# A nanobody against the helical face of ribosomal protein L6

This site poses a mixed chemical problem. A narrow greasy strip runs along a helix, with polar and charged side chains close by on both sides. A binder has to bury the strip without stranding charges, its own or the target's. The target is ribosomal protein L6 from the Terrabacteria group, a component of the large ribosomal subunit, and the binder is a nanobody. All structures and binding effects described here were computed, not measured, and the predictions may be mistaken.

Target sequence: MSRIGKKPIEIPSGVTIDVKDNLVTVKGPKGEDSQLVSKNLKLEQNDNELNVIASENPTKIENQEHGLFRSLIANMVLGVTEGYQKNSSNRRNRI

Starting nanobody: QVQLQESGGGLVQAGGSLRLSCAASGSIDGIAFTGWYRQAPGKLRELVAAIFSGGGTYYADSVKGRFTISRDNAKNTVYLQMNSLKAEDTAVYYCNANVVRGDDEYYYWGQGTQVTVSS

Folding the sequences together gives this model.
Amino acid sequence: MSRIGKKPIEIPSGVTIDVKDNLVTVKGPKGEDSQLVSKNLKLEQNDNELNVIASENPTKIENQEHGLFRSLIANMVLGVTEGYQKNSSNRRNRI
Amino acid sequence: QVQLQESGGGLVQAGGSLRLSCAASGSIDGIAFTGWYRQAPGKLRELVAAIFSGGGTYYADSVKGRFTISRDNAKNTVYLQMNSLKAEDTAVYYCNANVVRGDDEYYYWGQGTQVTVSS
């Protein structure tokens, strides 16, 4: 299981997340974005957190995908709240 | 801080090839993966390919067998070789890097480079 992949994604106020057929849609004050997530992953949402769940015995490829897609969704949450910047970084506070 | 600079976009005929480059500079320790995304007008942004620090790769189904992602560690540059290009590949292509330092994650984006595939 990926160390990055198992980190919960904090859902700030003003952000909504919809999951349909592995398409994750994130909507916030700065816009809306979507990411198609590998069918090997499951998404679990509770009050203020989204978790990306890998299979019980993931392969090396599945572990890489676990970390990748978790990070992409977390970046979308930042993008729809704080914006994406060209030729610069978006920094995220610790979750 | 990490700066990402894309290059290599342009106009190409269908069936042709292009190679995109994403040069990383600055504090580049801790890059976990580098990815290429694309977005055409009126379409969703799409992850195209990614390369992990350990060398593993990911490809979207729409580009498997046509695109190859690779890395030159000496130049801190990630390449996307795009072969057998189709009109549907027309988009702005963005480079993105995920950097992990301890418990902190940082996300960096390039400015984008236009790829236009004519029929």
């Amino acid at each position: 299981m990926s160390r990055i992949g198992k980190k919960p994604i904090e859902i700030p106020s003003g952000v909504t997340i919809d999951v349909k057929d592995n398409l994750v849609t994130v909507k916030g004050p700065k816009g809306e974005d979507s990411q198609l997530v590998s069918k090997n992953l499951k998404l679990e949402q509770n009050d203020n957190e989204l978790n990306v769940i890998a299979s019980e015995n993931p392969t090396k490829i599945e572990n890489q995908e676990h970390g990748l897609f978790r990070s992409l969704i977390a970046n979308m949450v930042l993008g729809v709240t704080e914006g994406y910047q060209k030729n610069s970084s978006n920094r995220r506070n610790r979750i | 801080q990490v700066q990402l600079q894309e290059s290599g976009g342009g106009l190409v005929q269908a069936g042709g090839s292009l190679r995109l480059s994403c040069a990383a500079s600055g504090s580049i320790d801790g890059i976990a993966f580098t990815g290429w995304y694309r977005q055409a007008p009126g379409k969703l942004r799409e992850l195209v390919a990614a390369i992990f620090s350990g060398g593993g790769t990911y490809y979207a189904d729409s580009v498997k067998g046509r695109f190859t992602i690779s890395r030159d560690n000496a130049k801190n540059t990630v390449y996307l070789q795009m072969n057998s290009l189709k009109a549907e590949d027309t988009a702005v292509y963005y480079c993105n890097a995920n950097v992990v330092r301890g418990d902190d994650e940082y996300y960096y984006w390039g400015q984008g480079t236009q790829v236009t595939v004519s029929s």

Residues are numbered sequentially along each chain as shown, not by an antibody scheme. On the target, Leu68, Ser71, Leu72 and Asn75 line the central helix. Lys60, Gln64 and Glu65 lie earlier along it, and Lys7, Arg94 and Ile95 sit in loops. The starting nanobody covered the helix with Phe33 (CDR1), Phe52 (CDR2) and Leu47 (framework), while its long CDR3 reached towards both ends of the target chain. This was the first working design.

## CDR3 at the central helix: position 107

In silico, Tyr107 to Met raised the affinity expected for the target. The CDR3 tyrosine had packed against the target's Ser71, Asn75, Leu78 and Arg92, and its backbone had hydrogen-bonded with the backbone of Asn90. Methionine kept Ser71 and Asn75 and added Leu72, though the Asn90 bond went. A flexible, greasy side chain probably suits the leucine. The mutation was carried into the working design.

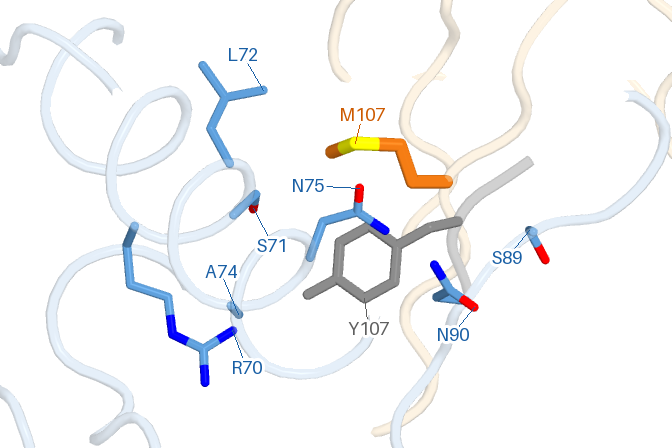
Tyr107 to Met, with the old side chain in gray, the new one in orange and target residues including Ser71, Leu72 and Asn75 in blue. In every panel, a dashed line is a polar contact in that particular model; a bond that most other predictions lack is treated as absent in the text.

## The aromatic side chains of CDR2 and CDR1

When Phe52 was changed to Ile, the modelled complex with the target was weaker. In CDR2, the phenylalanine lay against the target's Gln64 and Leu68; isoleucine held only Gln64, and the whole pose shifted. The smaller, non-aromatic side chain probably covered the helix less well. Phe52 stayed.

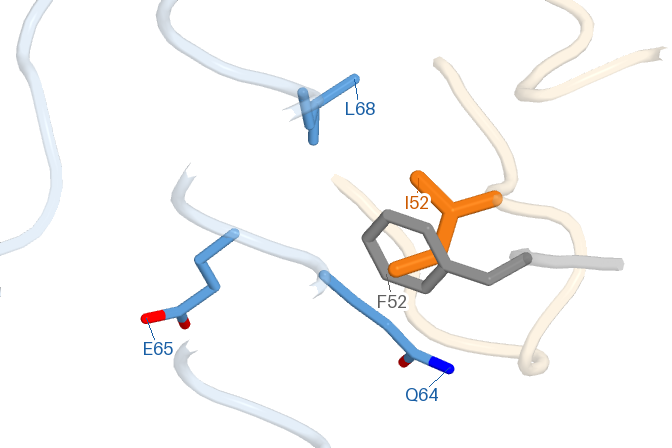
Phe52 to Ile, shown with target residues Gln64, Glu65 and Leu68.

The Phe33 to Ile variant was predicted to bind less strongly than the working design. This CDR1 residue had rested on the target's Leu68 and Ser71, and isoleucine kept only the leucine. The pose moved, and CDR3 made new backbone hydrogen bonds with Ile95 and Asn93, yet the prediction still fell. Loss of the broad aromatic ring is a plausible cause. The working design kept Phe33.

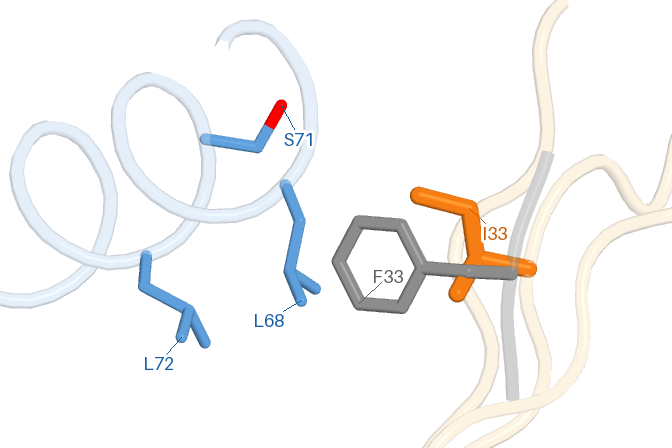
Phe33 to Ile, shown with target residues Leu68, Ser71 and Leu72.

## The CDR3 tip and its charged surroundings

In silico, Tyr106 to Arg lowered the affinity expected for the target. In CDR3, Tyr106 had packed against the target's Arg91, whereas the new arginine found no lasting partner. Repulsion between like charges, with Arg91 and Arg94 both nearby, may explain this. A new hydrogen bond from the binder's Asn98 to Ser71 did not make up the difference, and Tyr106 was retained.

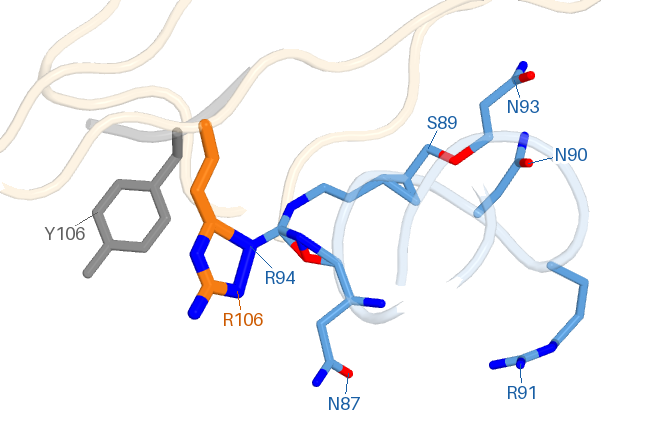
Tyr106 to Arg, shown with target residues including Asn90, Arg91, Asn93 and Arg94.

When Asp103 was replaced by Glu, the complex with the target was predicted to be no different. The CDR3 aspartate had offered a hydrogen bond to Lys7 through its backbone, not its side chain. Glutamate lost that bond and came only loosely near Lys7, Asn93 and Arg94. The negative charge was unchanged, which may be why little happened. The working design stayed as it was.

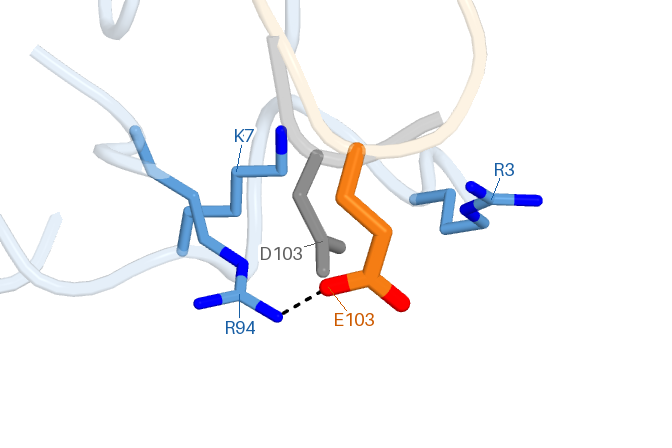
Asp103 to Glu, shown with target residues Arg3, Lys7 and Arg94.

## The base of CDR3: position 98

The Asn98 to Leu variant was predicted to bind more strongly than the working design. Asparagine, near the start of CDR3, had made only glancing contact with the target's Ser71. Leucine packed against Ile4, Ser71 and Ile95, a greasy setting that should favor it over a polar amide. The pose also shifted, and the binder's Glu105 exchanged its salt bridge with Arg70 for one with Lys7. Leu98 joined the working design.

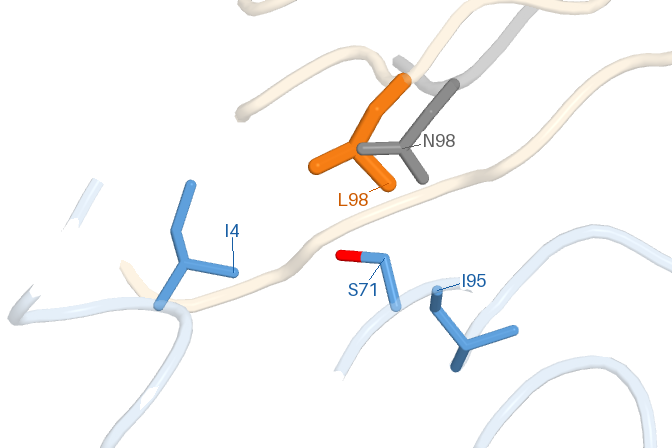
Asn98 to Leu, shown with target residues Ile4, Ser71 and Ile95.

## The CDR2 edge beside Lys60 and Glu65

In silico, the paired mutations Gly54 to Asp and Tyr58 to Arg raised the expected affinity for the target. In CDR2, Gly54 had given a backbone hydrogen bond to Lys60; Asp54 formed a salt bridge with that lysine and a hydrogen bond to Gln64. Tyr58 had packed on Glu65 and Phe69; Arg58 packed on Ile61 and Glu65 and formed a salt bridge with Glu65. Each new charge faced its opposite, a likely reason for the gain, but the two were never separated. Both entered the working design.

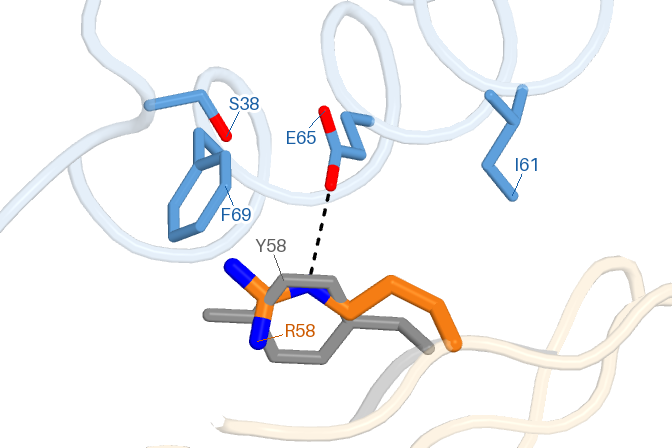
Tyr58 to Arg, from the design that also carried Gly54 to Asp, shown with target residues Ser38, Ile61, Glu65 and Phe69.

## The side chain at position 98, between Ile4 and Ile95

When Leu98 was changed to Phe, the modelled complex with the target was weaker. Phenylalanine still touched Ile4, Ser71 and Ile95, so the local contacts do not account for the loss. Farther along CDR3, however, Tyr106, Met107 and Tyr108 each lost a contact with Asn93. The bulkier ring may have displaced the loop. Leu98 remained.

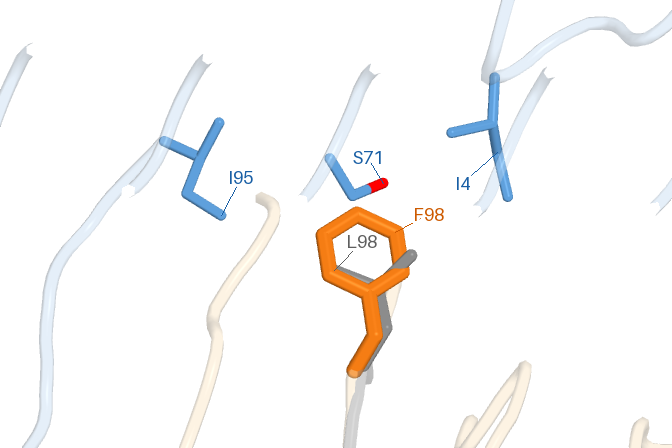
Leu98 to Phe, shown with target residues Ile4, Ser71 and Ile95.

The Leu98 to Ile variant was predicted to bind far less strongly. Isoleucine is as greasy as leucine, but it kept only Ser71 and let go of both Ile4 and Ile95. The binder's Leu47 also lost Leu68. The different branching of the side chain may have prevented the same fit. The working design was unchanged.

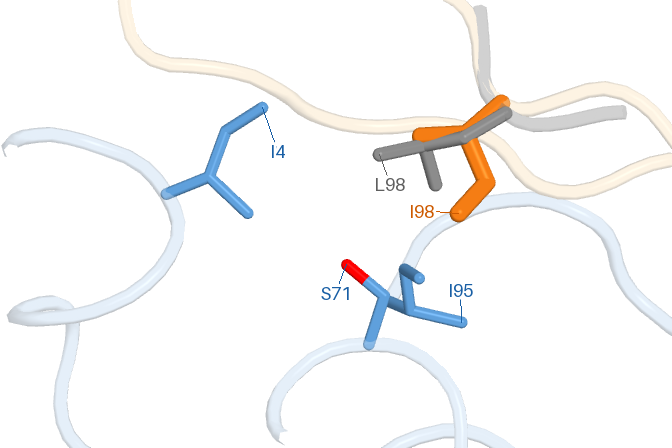
Leu98 to Ile, shown with target residues Ile4, Ser71 and Ile95.

## The acidic stretch of CDR3 and its CDR1 neighbor

In silico, Asp103 to Ser did not appreciably alter affinity for the target. The backbone hydrogen bond to Lys7 survived, as it does not rely on the side chain, and Glu105 gained contact with Ile4. Losing the negative charge seemed to cost little. Asp103 was kept.

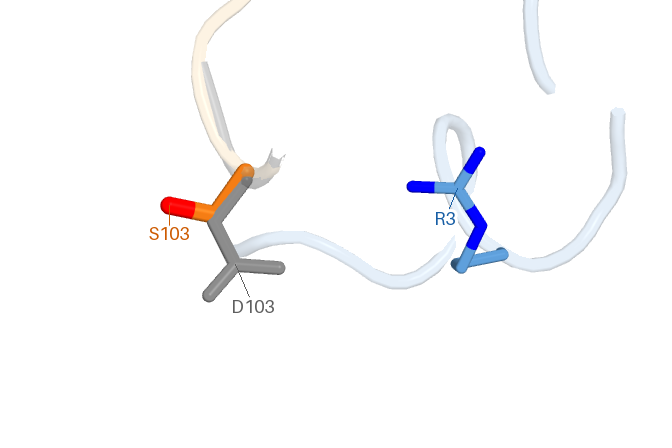
Asp103 to Ser, shown with target residue Arg3.

When Phe33 to Tyr and Asp104 to Ser were introduced together, the complex with the target was predicted to be about as tight as before. Tyr33 stayed on Leu68 but lost Ser71. In CDR3, Asp104 had formed a salt bridge with Arg94, which Ser104 replaced with a hydrogen bond and packing. Tyrosine keeps an aromatic ring, which may have helped, but the pair cannot reveal either mutation's own effect. Neither was carried forward.

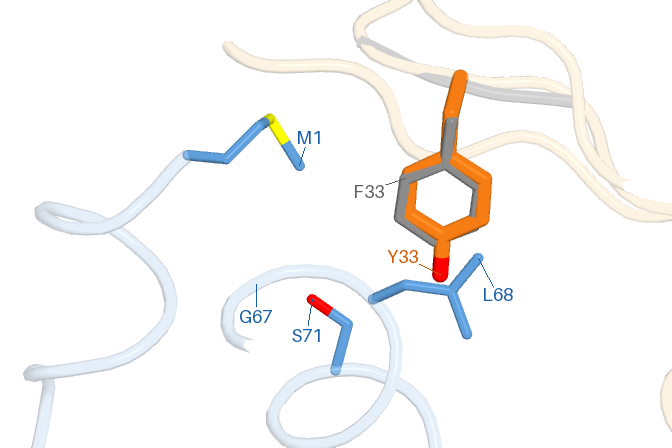
Phe33 to Tyr, from the design that also carried Asp104 to Ser, shown with target residues Met1, Gly67, Leu68 and Ser71.

The Asp103 to Gly variant was predicted to bind about as strongly as the working design. Without any side chain, glycine came only loosely near Lys7 and lost the backbone hydrogen bond, while Glu105 again reached Ile4. Neither the charge nor that bond seemed to matter much here. The aspartate stayed.

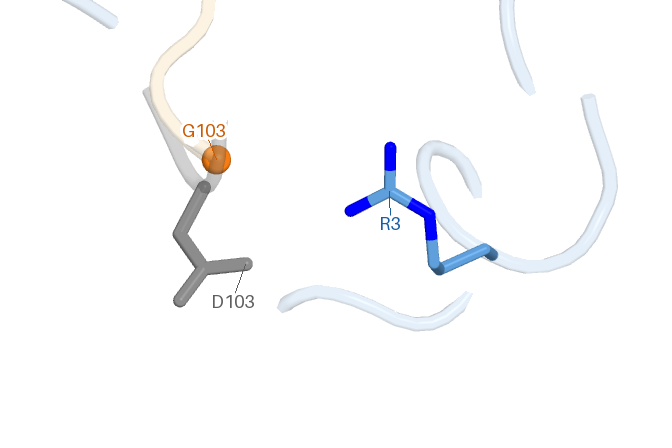
Asp103 to Gly, shown with target residue Arg3.

## The CDR3 backbone: positions 98 and 107

In silico, Leu98 to Pro sharply lowered the expected affinity for the target. Proline touched Ile4 but not Ser71 or Ile95, the pose shifted, and Glu105 lost its salt bridge with Lys7. New contacts by Phe33, Tyr37 and Leu44 did not compensate. Proline's rigid backbone probably disturbed the loop. Leu98 was kept.

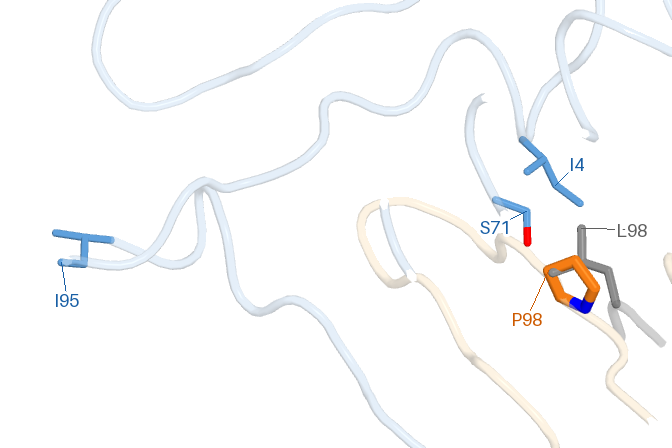
Leu98 to Pro, shown with target residues Ile4, Ser71 and Ile95.

When Met107 was changed to Arg, the modelled complex with the target was far weaker. In the working design, methionine packed on Ser71, Leu72, Asn75 and Ile95, and its backbone hydrogen-bonded with Asn93. With arginine, the model could not settle on a credible arrangement, so no replacement contacts can be described. A positive charge was probably a poor match for this partly greasy pocket. Met107 remained.

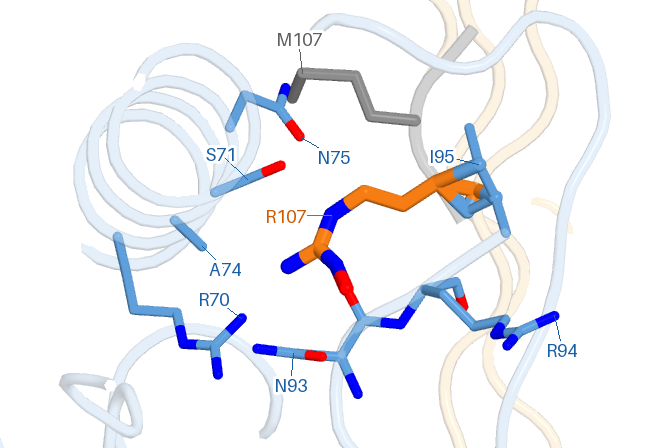
Met107 to Arg, shown with target residues including Ser71, Asn75, Asn93 and Ile95.

## Arg94 and the margin of CDR1

The Asp104 to Gly variant was predicted to bind about as strongly as the working design. The salt bridge with Arg94 vanished, but the backbone of neighboring Asp103 moved its hydrogen bond from Lys7 to Arg94. That exchange may have softened the loss. Asp104 was retained.

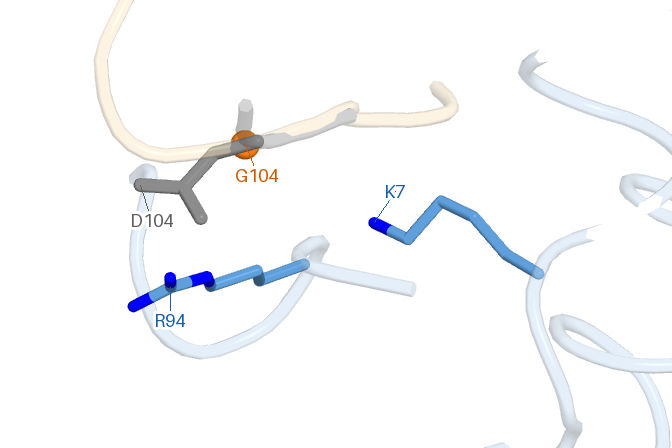
Asp104 to Gly, shown with target residues Lys7 and Arg94.

In silico, Ala32 to Gly left affinity for the target about the same. This CDR1 alanine had only grazed Ile4, and glycine made no lasting contact. So small a side chain, hardly engaged, had little to lose. Ala32 stayed.

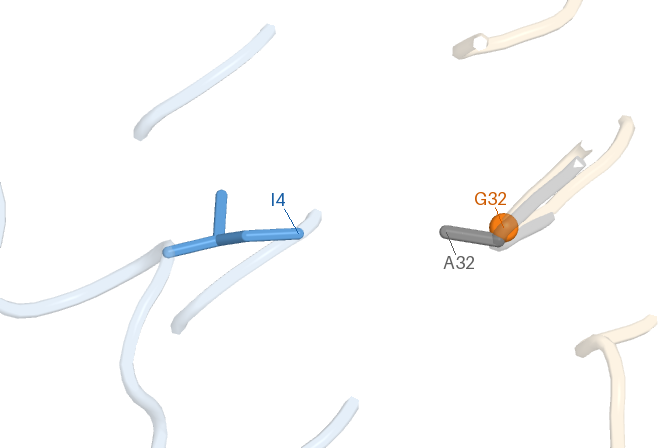
Ala32 to Gly, shown with target residue Ile4.

## CDR2 over Gln64 and Leu68

When Phe52 was changed to Leu, the complex with the target was predicted to be much weaker. Phenylalanine had packed on Gln64 and Leu68; with leucine, no reliable pose emerged. As with isoleucine, the aromatic ring was missing, and greasiness alone apparently did not replace it. Phe52 was kept.

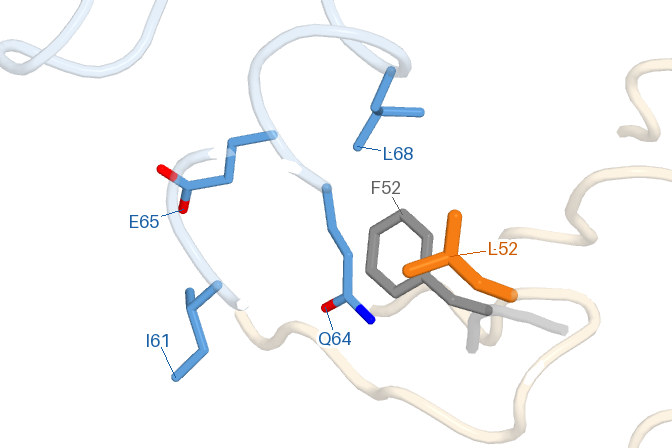
Phe52 to Leu, shown with target residues Ile61, Gln64, Glu65 and Leu68.

## The finished interface

The best design overall carried Tyr107 to Met, Asn98 to Leu, Gly54 to Asp and Tyr58 to Arg. It was predicted to bind far more strongly than the starting nanobody, through a confidently modelled interface.

Final nanobody: QVQLQESGGGLVQAGGSLRLSCAASGSIDGIAFTGWYRQAPGKLRELVAAIFSDGGTRYADSVKGRFTISRDNAKNTVYLQMNSLKAEDTAVYYCNALVVRGDDEYMYWGQGTQVTVSS

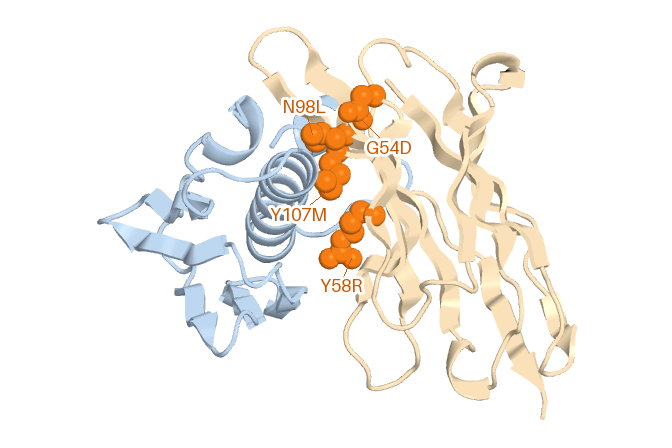
The whole final complex, with the target in pale blue, the binder in pale orange and the side chains that differ from the start as orange spheres.

## What this target wants from a binder

The predictions favor a greasy center with matched charges around it. Position 52 wants phenylalanine over Gln64 and Leu68; both smaller aliphatic replacements did worse. Position 33 also appears to want an aromatic ring: isoleucine did worse, while tyrosine was tolerated, though only in a paired test. Position 107 favors methionine beside Leu72 and Ile95, and arginine should be avoided there.

Position 98 is the most exacting. Leucine suits the space between Ile4 and Ile95, whereas asparagine, phenylalanine, isoleucine and proline all looked inferior. Shape matters there as well as greasiness.

At the CDR2 edge, aspartate at 54 facing Lys60 and arginine at 58 facing Glu65 are favored as a pair; their separate shares are unknown. Near Arg91 and Arg94, position 106 prefers tyrosine to arginine. Positions 32, 103 and 104 tolerated the changes modelled, so they offer freedom to adjust other properties, with the prediction to be checked each time.